# An antibody Fv against a bacterial XRE family transcriptional regulator

Target, an XRE family transcriptional regulator: MEKITKSSGNVFKDLGFKPEESAIYTLRAELMSNLRKTIREREWTQETAAKTLGIGQSRVSDLMRGKWEKFSLDMLITLATRAGKHIDITVT

Starting Fv (each chain numbered sequentially; H: marks heavy, L: light, and target residues have no prefix): VH: QVQLVQSGAEVKKPGASVKVSCKAFGYTSTIQVTHWVRQAPGQGLEWVGWILLDIGRTRYAQKFQGRVTMTRDTSISTAYMELSRLRSDDTAVYYCARTNGSNYTTFFSWGQGTMVTVSS VL: DIQMTQSPSSVSASVGDRVTIACQASQYISNKLNWYQQRPGKAPQLLIYAASNLHSGVPSRFSGSGSGTDFTLTINSLQPEDFATYYCQQFNNGIATFGGGTKLEIK

Modelled complex:
């Protein structure tokens, strides 16, 4: 079971985003990165990934191409869970 | 790694608008930011603004606020910069530049530039 | 906005010389400073990011130093291809600013 940790919020801070926006965008970016890595490591075809994740093949293509604006945080959590990931969020 | 190809030179009259395109070749990772930078003949580099391509958020240098609009078409990996109410001192080469997926403060890739000439 | 002052505006030097170019920020910017080279008729190219990190493929004769407000670019043993204009650039809180440039000419 792979733990997903928050990545750098510095990218959004560098662009001048507010802290609350940075927190959400950072989590979305981390989840998308993990999902793409998972698909590559498991050597899923786009068809297999689509079936496992419960989305269309074009949606898988969007994910692999990094079109993250098409994926909400709720959706990414859902997809990661379907991929067998266990998601823990740490607040400090 | 990313190649940026810009639209061709433009000649405009004062008061007109110009729209320059910047198409990216070579896939980059998750978050993509395109900056626009201009250079008047014989002058230095001047930052115009940026667009966060994935969600369409923008930031413009104060000097251009109200005259510049940056947009994108993610289906063809293209960013646009439109400058309105042109005047002769807008004559410049306009560059697009991109950050990479881990450092958003540095312009790693540059387009070839688009000459915009504003003359009466 | 943070203003960037480069000096000198131009310098004449010979192949083999050592050249130092200065860049000063109007406010503290930590190490958030980049250096670019622009050859005549060409787009700028990244040399150094985060004050001192050489970009991939940049010759080791280039180096950067400084932090806070005062930064330098040093070119050891100039080569013919190094005659160009050099720009510093900062990006902080969503705003980028370039220095005025330093033109390096052959003596």
């Amino acid at each position: 079971m792979e733990k997903i940790t928050k990545s750098s919020g510095n990218v959004f801070k560098d662009l001048g985003f507010k802290p609350e926006e940075s927190a959400i965008y950072t989590l979305r970016a981390e989840l998308m990165s993990n999902l793409r890595k998972t698909i590559r490591e498991r050597e899923w075809t786009q068809e297999t990934a689509a079936k496992t994740l419960g989305i269309g093949q074009s949606r898988v293509s969007d994910l692999m191409r990094g079109k993250w604006e098409k994926f909400s945080l709720d959706m990414l959590i859902t997809l990661a869970t379907r991929a067998g990931k266990h998601i823990d969020i740490t607040v400090t | 790694q990313v190649q940026l190809v810009q639209s061709g030179a433009e000649v405009k009259k004062p008061g007109a608008s110009v729209k320059v395109s910047c198409k990216a070749f070579g896939y980059t990772s998750t978050i993509q930011v395109t900056h626009w930078v201009r250079q008047a003949p014989g002058q230095g580099l001047e930052w115009v603004g940026w667009i966060l391509l994935d969600i369409g958020r923008t930031r413009y240098a104060q000097k251009f606020q109200g005259r510049v609009t940056m947009t994108r078409d993610t289906s063809i990996s293209t960013a646009y910069m439109e400058l309105s109410r042109l005047r002769s001192d807008d004559t410049a080469v306009y560059y697009c530049a991109r950050t990479n997926g881990s450092n958003y403060t540095t312009f790693f890739s540059w387009g070839q530039g688009t000459m915009v000439t504003v003359s009466s | 906005d943070i203003q960037m002052t480069q000096s000198p505006s131009s310098v004449s030097a010979s192949v083999g010389d050592r050249v130092t170019i200065a860049c000063q920020a109007s406010q503290y910017i930590s190490n958030k400073l980049n250096w670019y080279q622009q050859r005549p008729g060409k787009a700028p190219q990244l040399l150094i990011y985060a004050a001192s990190n050489l970009h991939s493929g940049v010759p080791s004769r280039f180096s950067g130093s400084g932090s806070g407000t005062d930064f330098t670019l040093t070119i050891n043993s100039l080569q013919p291809e190094d005659f160009a204009t050099y720009y510093c650039q900062q990006f902080n809180n969503g705003i980028a600013t370039f220095g005025g440039g330093t033109k390096l000419e052959i003596k």

All structures and binding outcomes here are predictions, untested by experiment.

## CDR-H2 and the third loops

What happens with H:I55V and H:R59E? H:Ile55 rests against Phe17, Tyr25 and Trp68, while H:Arg59 grazes Leu15.

Computed binding goes down, so the starting design remains the parent, the best design so far. The model cannot place the mutant reliably. A smaller side chain against the aromatic patch or the reversed charge could be responsible.

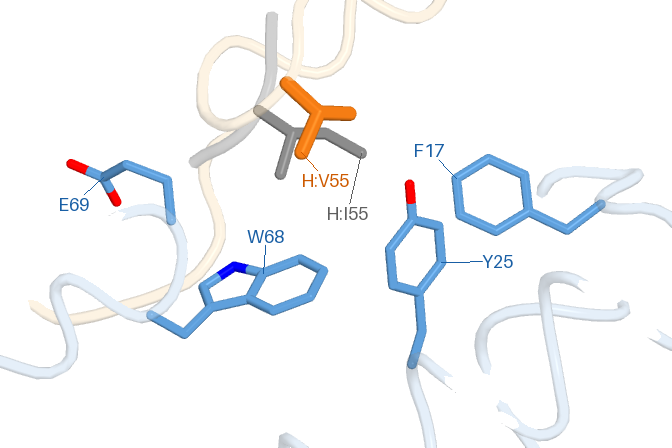
H:I55V near Phe17, Tyr25 and Trp68, with the old side chain gray, the new one orange and target residues blue. Each close-up shows one of several predicted models, with close polar atoms joined by dashes; only those that persist from model to model count as bonds in the text.

What about H:Y104L with L:F91R? The original rings lie against Val11 and Leu15, respectively.

Computed binding holds level, and the parent stays. In a shifted pose, H:Leu104 reaches Val11 and Leu15, L:Arg91 only brushes Asp14, and H:Ile55 leaves Phe17. The leucine may compensate by covering Leu15.

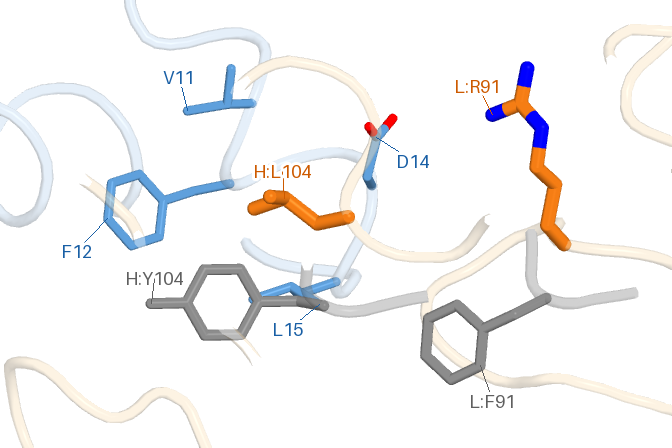
H:Y104L and L:F91R beside Val11, Phe12, Asp14 and Leu15.

## Around CDR-H1

How does the design respond to H:T30A and H:R59K? H:Thr30 hydrogen-bonds to Arg36, and H:Arg59 just reaches Leu15.

By the model, it is about as likely to bind, and neither mutation is kept. The pose moves, with H:Ala30 skimming Ser33 and H:Lys59 skimming Leu15. A new hydrogen bond from H:Arg57 to Tyr25 may offset the one lost.

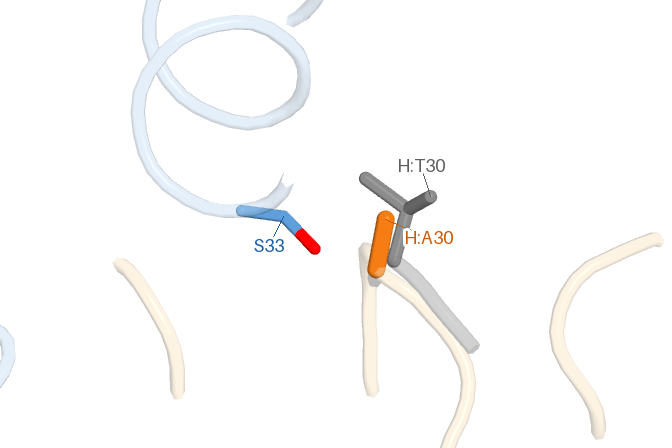
H:T30A near Ser33, with the old binder laid onto the new pose.

Do H:S29D and L:F91M make a difference? H:Ser29 lightly contacts Arg65 and Gly66, while L:Phe91 covers Leu15.

Computed binding hardly moves, leaving the parent in place. H:Asp29 forms a backbone hydrogen bond with Ser33, and nonpolar L:Met91 still covers Leu15. The pose shifts, losing the H:Thr30 bond to Arg36 and the packing of H:Asp54 against Trp68 and H:Ile55 against Phe17. Gains and losses seem to cancel.

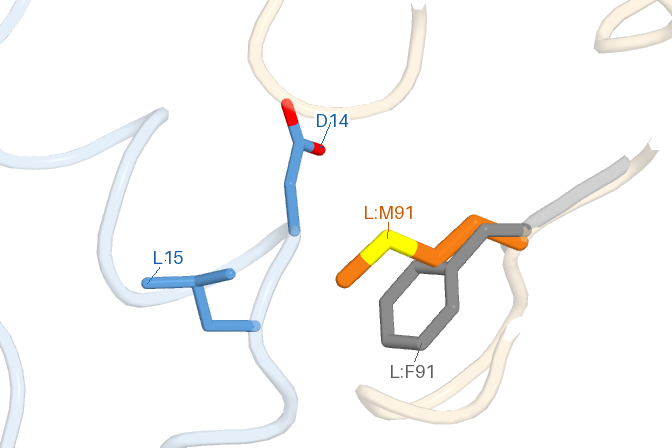
L:F91M beside Asp14 and Leu15.

What follows from H:Y27M and H:S29E? H:Tyr27 has no stable partner, and H:Ser29 sits at the fringe of Arg65 and Gly66.

The prediction is much the same, so the pair is dropped. Neither new residue settles on the target, which probably explains the indifference.

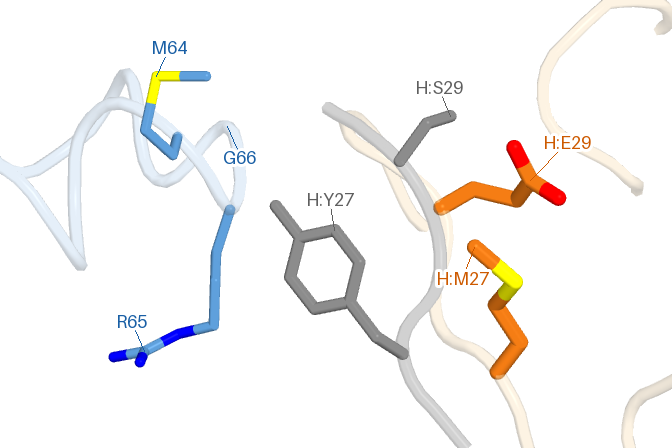
H:Y27M and H:S29E with Met64, Arg65 and Gly66.

And H:Y27E alone, replacing that unengaged ring with an acid?

Computed binding stays level, and the parent is retained. H:Glu27 finds no steady partner either. Elsewhere, H:Arg57 gains a hydrogen bond to Tyr25 while H:Ile31 loses Phe12, perhaps an even trade.

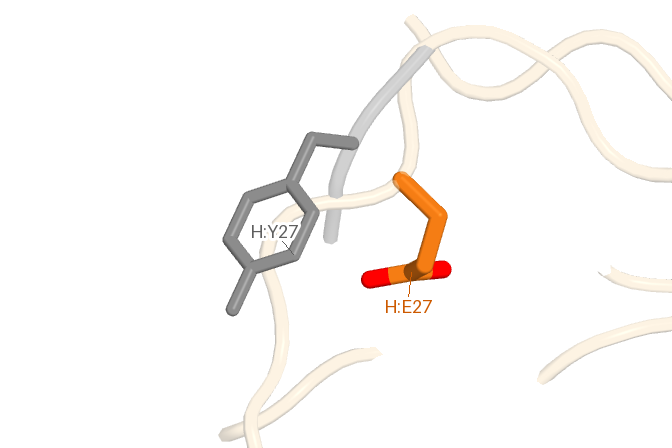
H:Y27E, with the old binder laid onto the new pose and no target residue close enough to draw.

## The surfaces facing Asp14, Leu15 and Trp68

What does H:W50Y do, where the tryptophan leans on Leu15?

The mutant is no more likely to bind, by the model, and is set aside. H:Tyr50 preserves the packing and hydrogen-bonds to the Leu15 backbone. H:Arg57 bonds to Tyr25 and L:Lys32 forms a salt bridge with Asp14, but H:Thr30 loses its bond to Arg36. Either aromatic ring appears to serve.

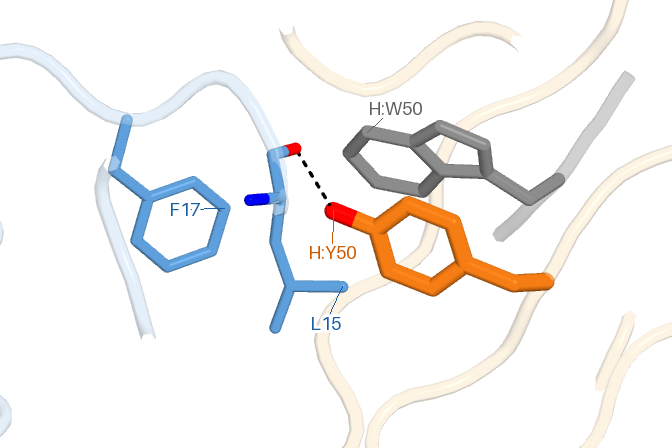
H:W50Y beside Leu15 and Phe17.

How do H:W50I and L:G94M fare? H:Trp50 covers Leu15, and L:Gly94 shares a backbone-to-backbone hydrogen bond with Asp14.

By the model, this design is less likely to bind, and the parent stands. No dependable pose emerges. Losing the broad ring may expose Leu15, or methionine may crowd the backbone pairing; the step cannot separate these.

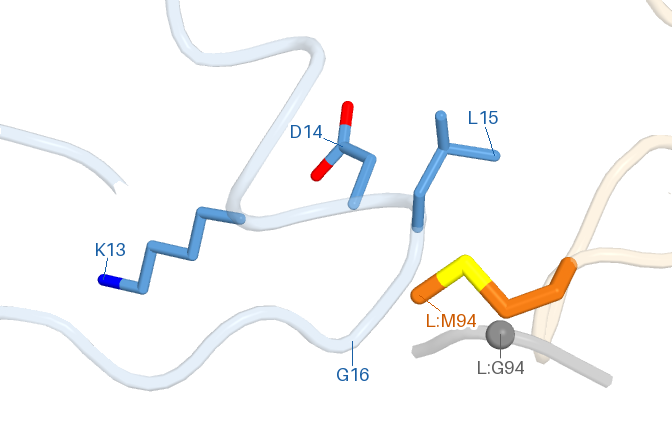
L:G94M near Lys13, Asp14, Leu15 and Gly16.

What comes of H:D54N with H:T105I? H:Asp54 both lies against and hydrogen-bonds to Trp68, while H:Thr105 contacts Asp14.

Computed binding goes up, and this becomes the parent. H:Asn54 stays against Trp68 without the hydrogen bond, and H:Ile105 touches Ser7 as well as Asp14. Removing a charge near Trp68 and acidic Glu69 could help, as could isoleucine's larger nonpolar surface.

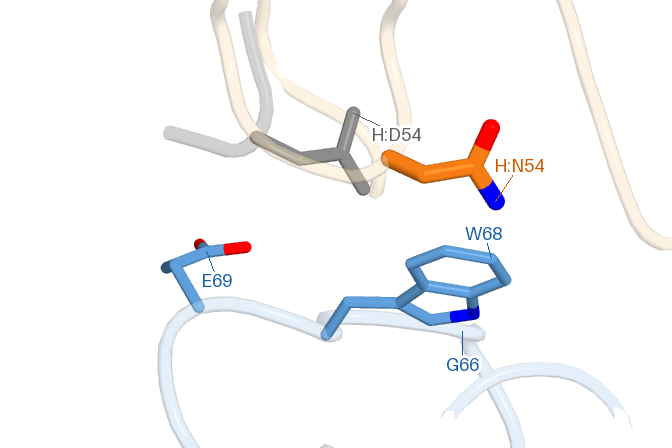
H:D54N beside Gly66, Trp68 and Glu69.

## CDR-H1 and the base of CDR-H3

Where do H:T30I and L:F91L lead? In this parent, H:Thr30 rests on Ser33 and L:Phe91 on Leu15.

Computed binding is essentially unchanged, and neither is adopted. H:Ile30 spreads over Met32, Ser33 and Arg36, and H:Trp50 gains Phe17, but L:Leu91 gives up Leu15 and only grazes Asp14. Added packing may balance lost packing.

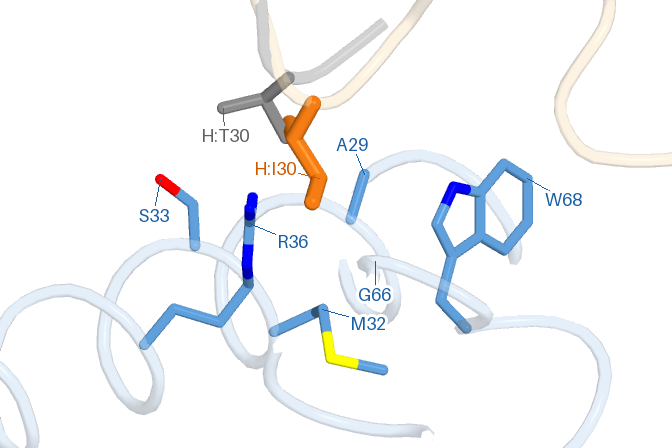
H:T30I among Ala29, Met32, Ser33, Arg36 and Trp68.

What is the effect of H:T28Q and H:I31V? H:Thr28 has no lasting contact, while H:Ile31 meets Val11 and Trp68.

The model finds this design more likely to bind, and both mutations carry forward. H:Gln28 makes a backbone hydrogen bond with Arg36, and H:Val31 sits against Phe12 and Trp68. The smaller valine may fit these rings better, though the new bond could equally explain the gain.

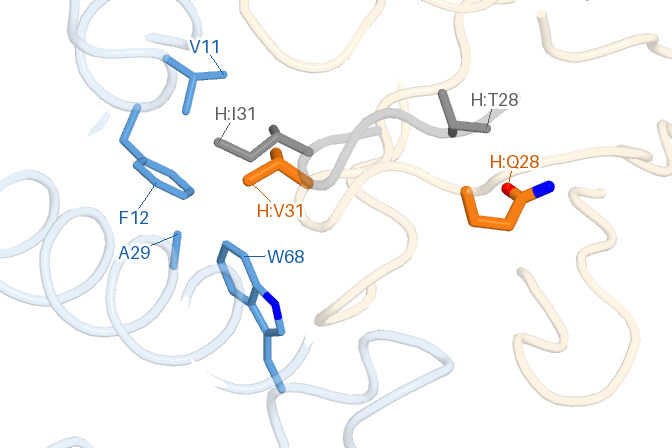
H:I31V and H:T28Q with Val11, Phe12, Ala29 and Trp68.

Does H:T99D matter, given that H:Thr99 has no steady contact with the target?

Computed binding goes up, giving a new parent. H:Asp99 also stays off the target, but H:Ile105 gains Val11 and Leu15 as H:Tyr104 releases Val11. The benefit is probably indirect, through a change in how CDR-H3 sits.

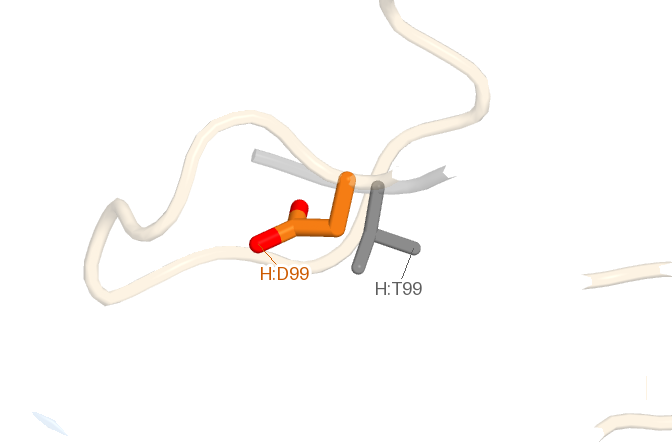
H:T99D, with no target residue near enough to draw.

What if H:S29Y replaces a serine that now brushes Arg36?

Computed binding goes down, and serine stays. H:Tyr29 makes the same faint contact, so the contacts do not explain the drop.

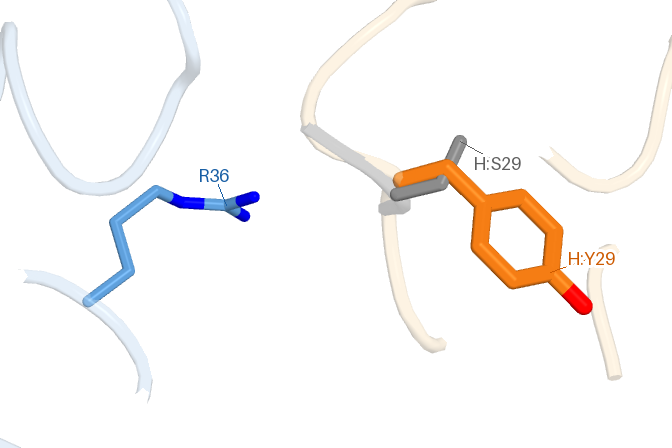
H:S29Y near Arg36.

## Charged contacts and their nonpolar neighbours

How do H:R57L and L:N92D compare with the parent? H:Arg57 lies along Phe17 and forms a salt bridge with Glu21; L:Asn92 skims Asp14.

The mutant is far less likely to bind, by the model, and is discarded. H:Leu57 keeps Phe17 but cannot pair with Glu21, and L:Asp92 has no stable contact. The shifted pose adds some nonpolar packing but detaches H:Tyr27 from Arg40 and breaks the H:Gln28 bond to Arg36. The missing salt bridge and repulsion between L:Asp92 and Asp14 are both plausible causes.

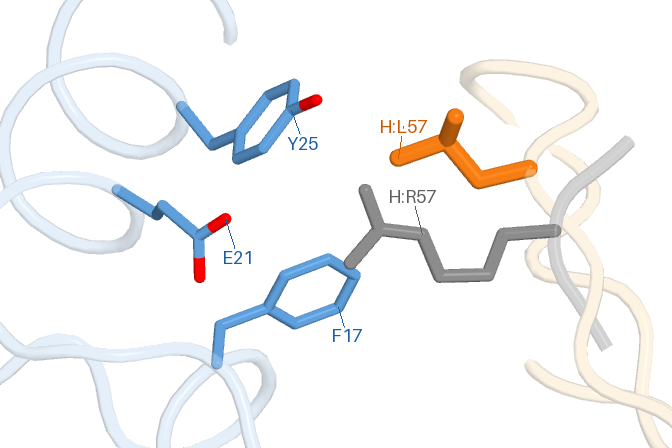
H:R57L beside Phe17, Glu21 and Tyr25.

What do H:Y27D and H:V31L bring? H:Tyr27 now lies against Arg40 and hydrogen-bonds to it, while H:Val31 touches Phe12 and Trp68.

Computed binding goes down sharply, and the parent remains. H:Asp27 is unengaged, and H:Leu31 trades Trp68 for Val11. H:Thr30 moves from Met32 and Ser33 to Gly66 and Trp68, H:Gln32 loses its bond to the Arg65 backbone, and H:Asn54 gains one to Glu69. Leucine may displace the loop. Alternatively, the tyrosine, dispensable when it had no partner, may matter now that it meets Arg40.

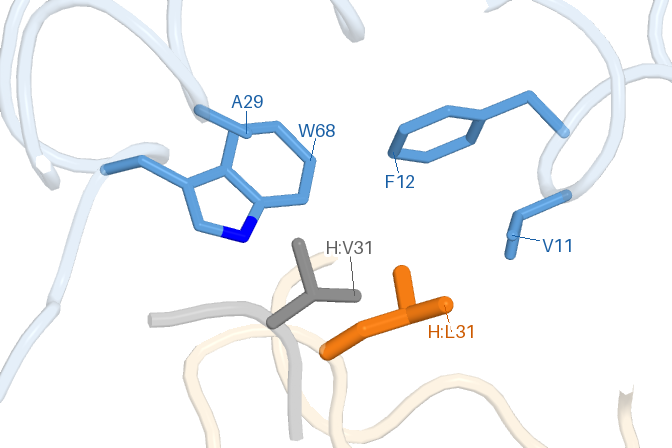
H:V31L among Val11, Phe12, Ala29 and Trp68.

What happens when H:T30I accompanies the reversion H:I105T? H:Thr30 contacts Ala29, Met32, Ser33 and Arg36, hydrogen-bonding to the last; H:Ile105 covers Val11, Asp14 and Leu15.

Binding becomes much less likely in the model, so neither is kept. H:Ile30 meets Met32, Arg36 and Trp68 without the hydrogen bond. H:Thr105 bonds to Ser7 and keeps Asp14 but leaves Val11 and Leu15. H:Tyr104 regains Val11, while H:Tyr27 and H:Gln28 lose their links to Arg40 and Arg36. Lost nonpolar cover is a likely cause, since H:T30I was tolerated earlier, though in a different parent and pairing.

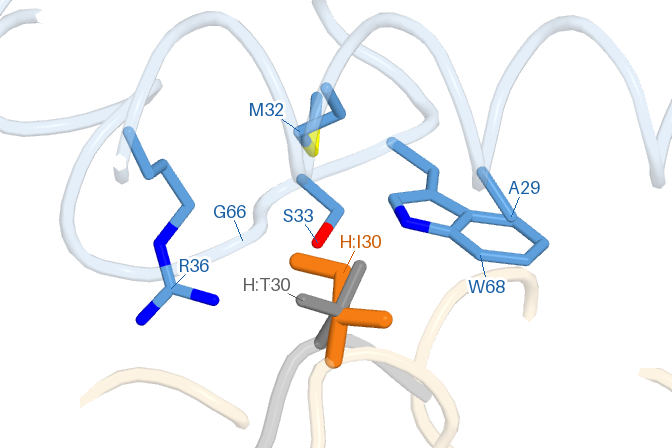
H:T30I with Ala29, Met32, Ser33, Arg36 and Trp68.

How do L:F91L and L:N92T play out? L:Phe91 rests against Asp14 and Leu15, and L:Asn92 just reaches Asp14.

Computed binding stays about even, and the parent is kept. L:Leu91 retains only Asp14, which L:Thr92 grazes. L:Lys32 settles against Asp14 and H:Ser29 adds a backbone hydrogen bond with Arg36, possibly making up for Leu15.

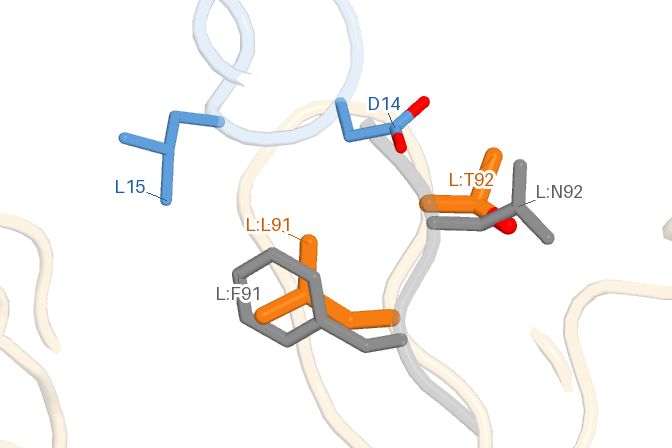
L:F91L and L:N92T beside Asp14 and Leu15.

## The whole interface

The best design carries H:T28Q, H:I31V, H:D54N, H:T99D and H:T105I. By the model, it is far more likely to bind than the start, and its interface is predicted with confidence.

Its sequence: VH: QVQLVQSGAEVKKPGASVKVSCKAFGYQSTVQVTHWVRQAPGQGLEWVGWILLNIGRTRYAQKFQGRVTMTRDTSISTAYMELSRLRSDDTAVYYCARDNGSNYITFFSWGQGTMVTVSS VL: DIQMTQSPSSVSASVGDRVTIACQASQYISNKLNWYQQRPGKAPQLLIYAASNLHSGVPSRFSGSGSGTDFTLTINSLQPEDFATYYCQQFNNGIATFGGGTKLEIK

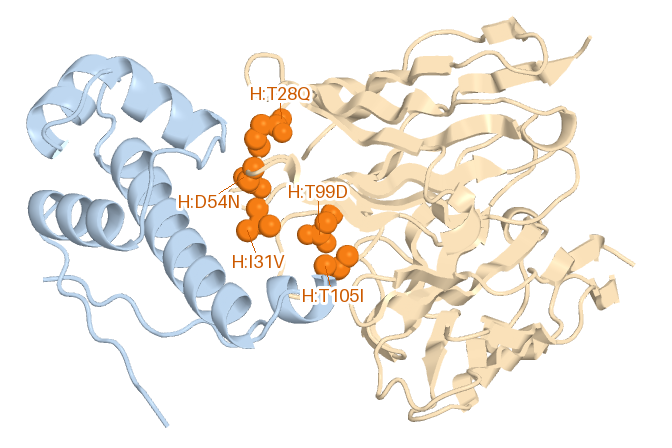
The final complex, with the target pale blue, the binder pale orange and side chains that differ from the start as orange spheres.

The predictions favor nonpolar cover over two neighbouring target surfaces. Val11 and Leu15 take H:Ile105, with H:Val33 and an aromatic ring at H:50 also covering Leu15. The aromatic patch of Phe12, Phe17, Tyr25 and Trp68 takes the branched side chains of H:Val31, H:Leu52 and H:Ile55, with neutral H:Asn54 beside Trp68.

Around these, they favor matched polar partners: H:Arg57 for Glu21, and L:Lys32 plus the backbones of L:Asn93 and L:Gly94 for Asp14. H:Tyr27, H:Gln28 and H:Thr30 hold the helix bearing Arg36 and Arg40, while H:Asp99 helps without steady target contact. Position L:91 tolerates varied side chains.

The predictions argue against tyrosine at H:29. From paired mutations, where blame is uncertain, they also caution against shrinking H:Ile55 or H:Ile105, losing the ring at H:50 or an engaged H:Tyr27, placing leucine at H:31, enlarging L:Gly94, removing the H:Arg57 charge, and adding an acid at L:92 near Asp14.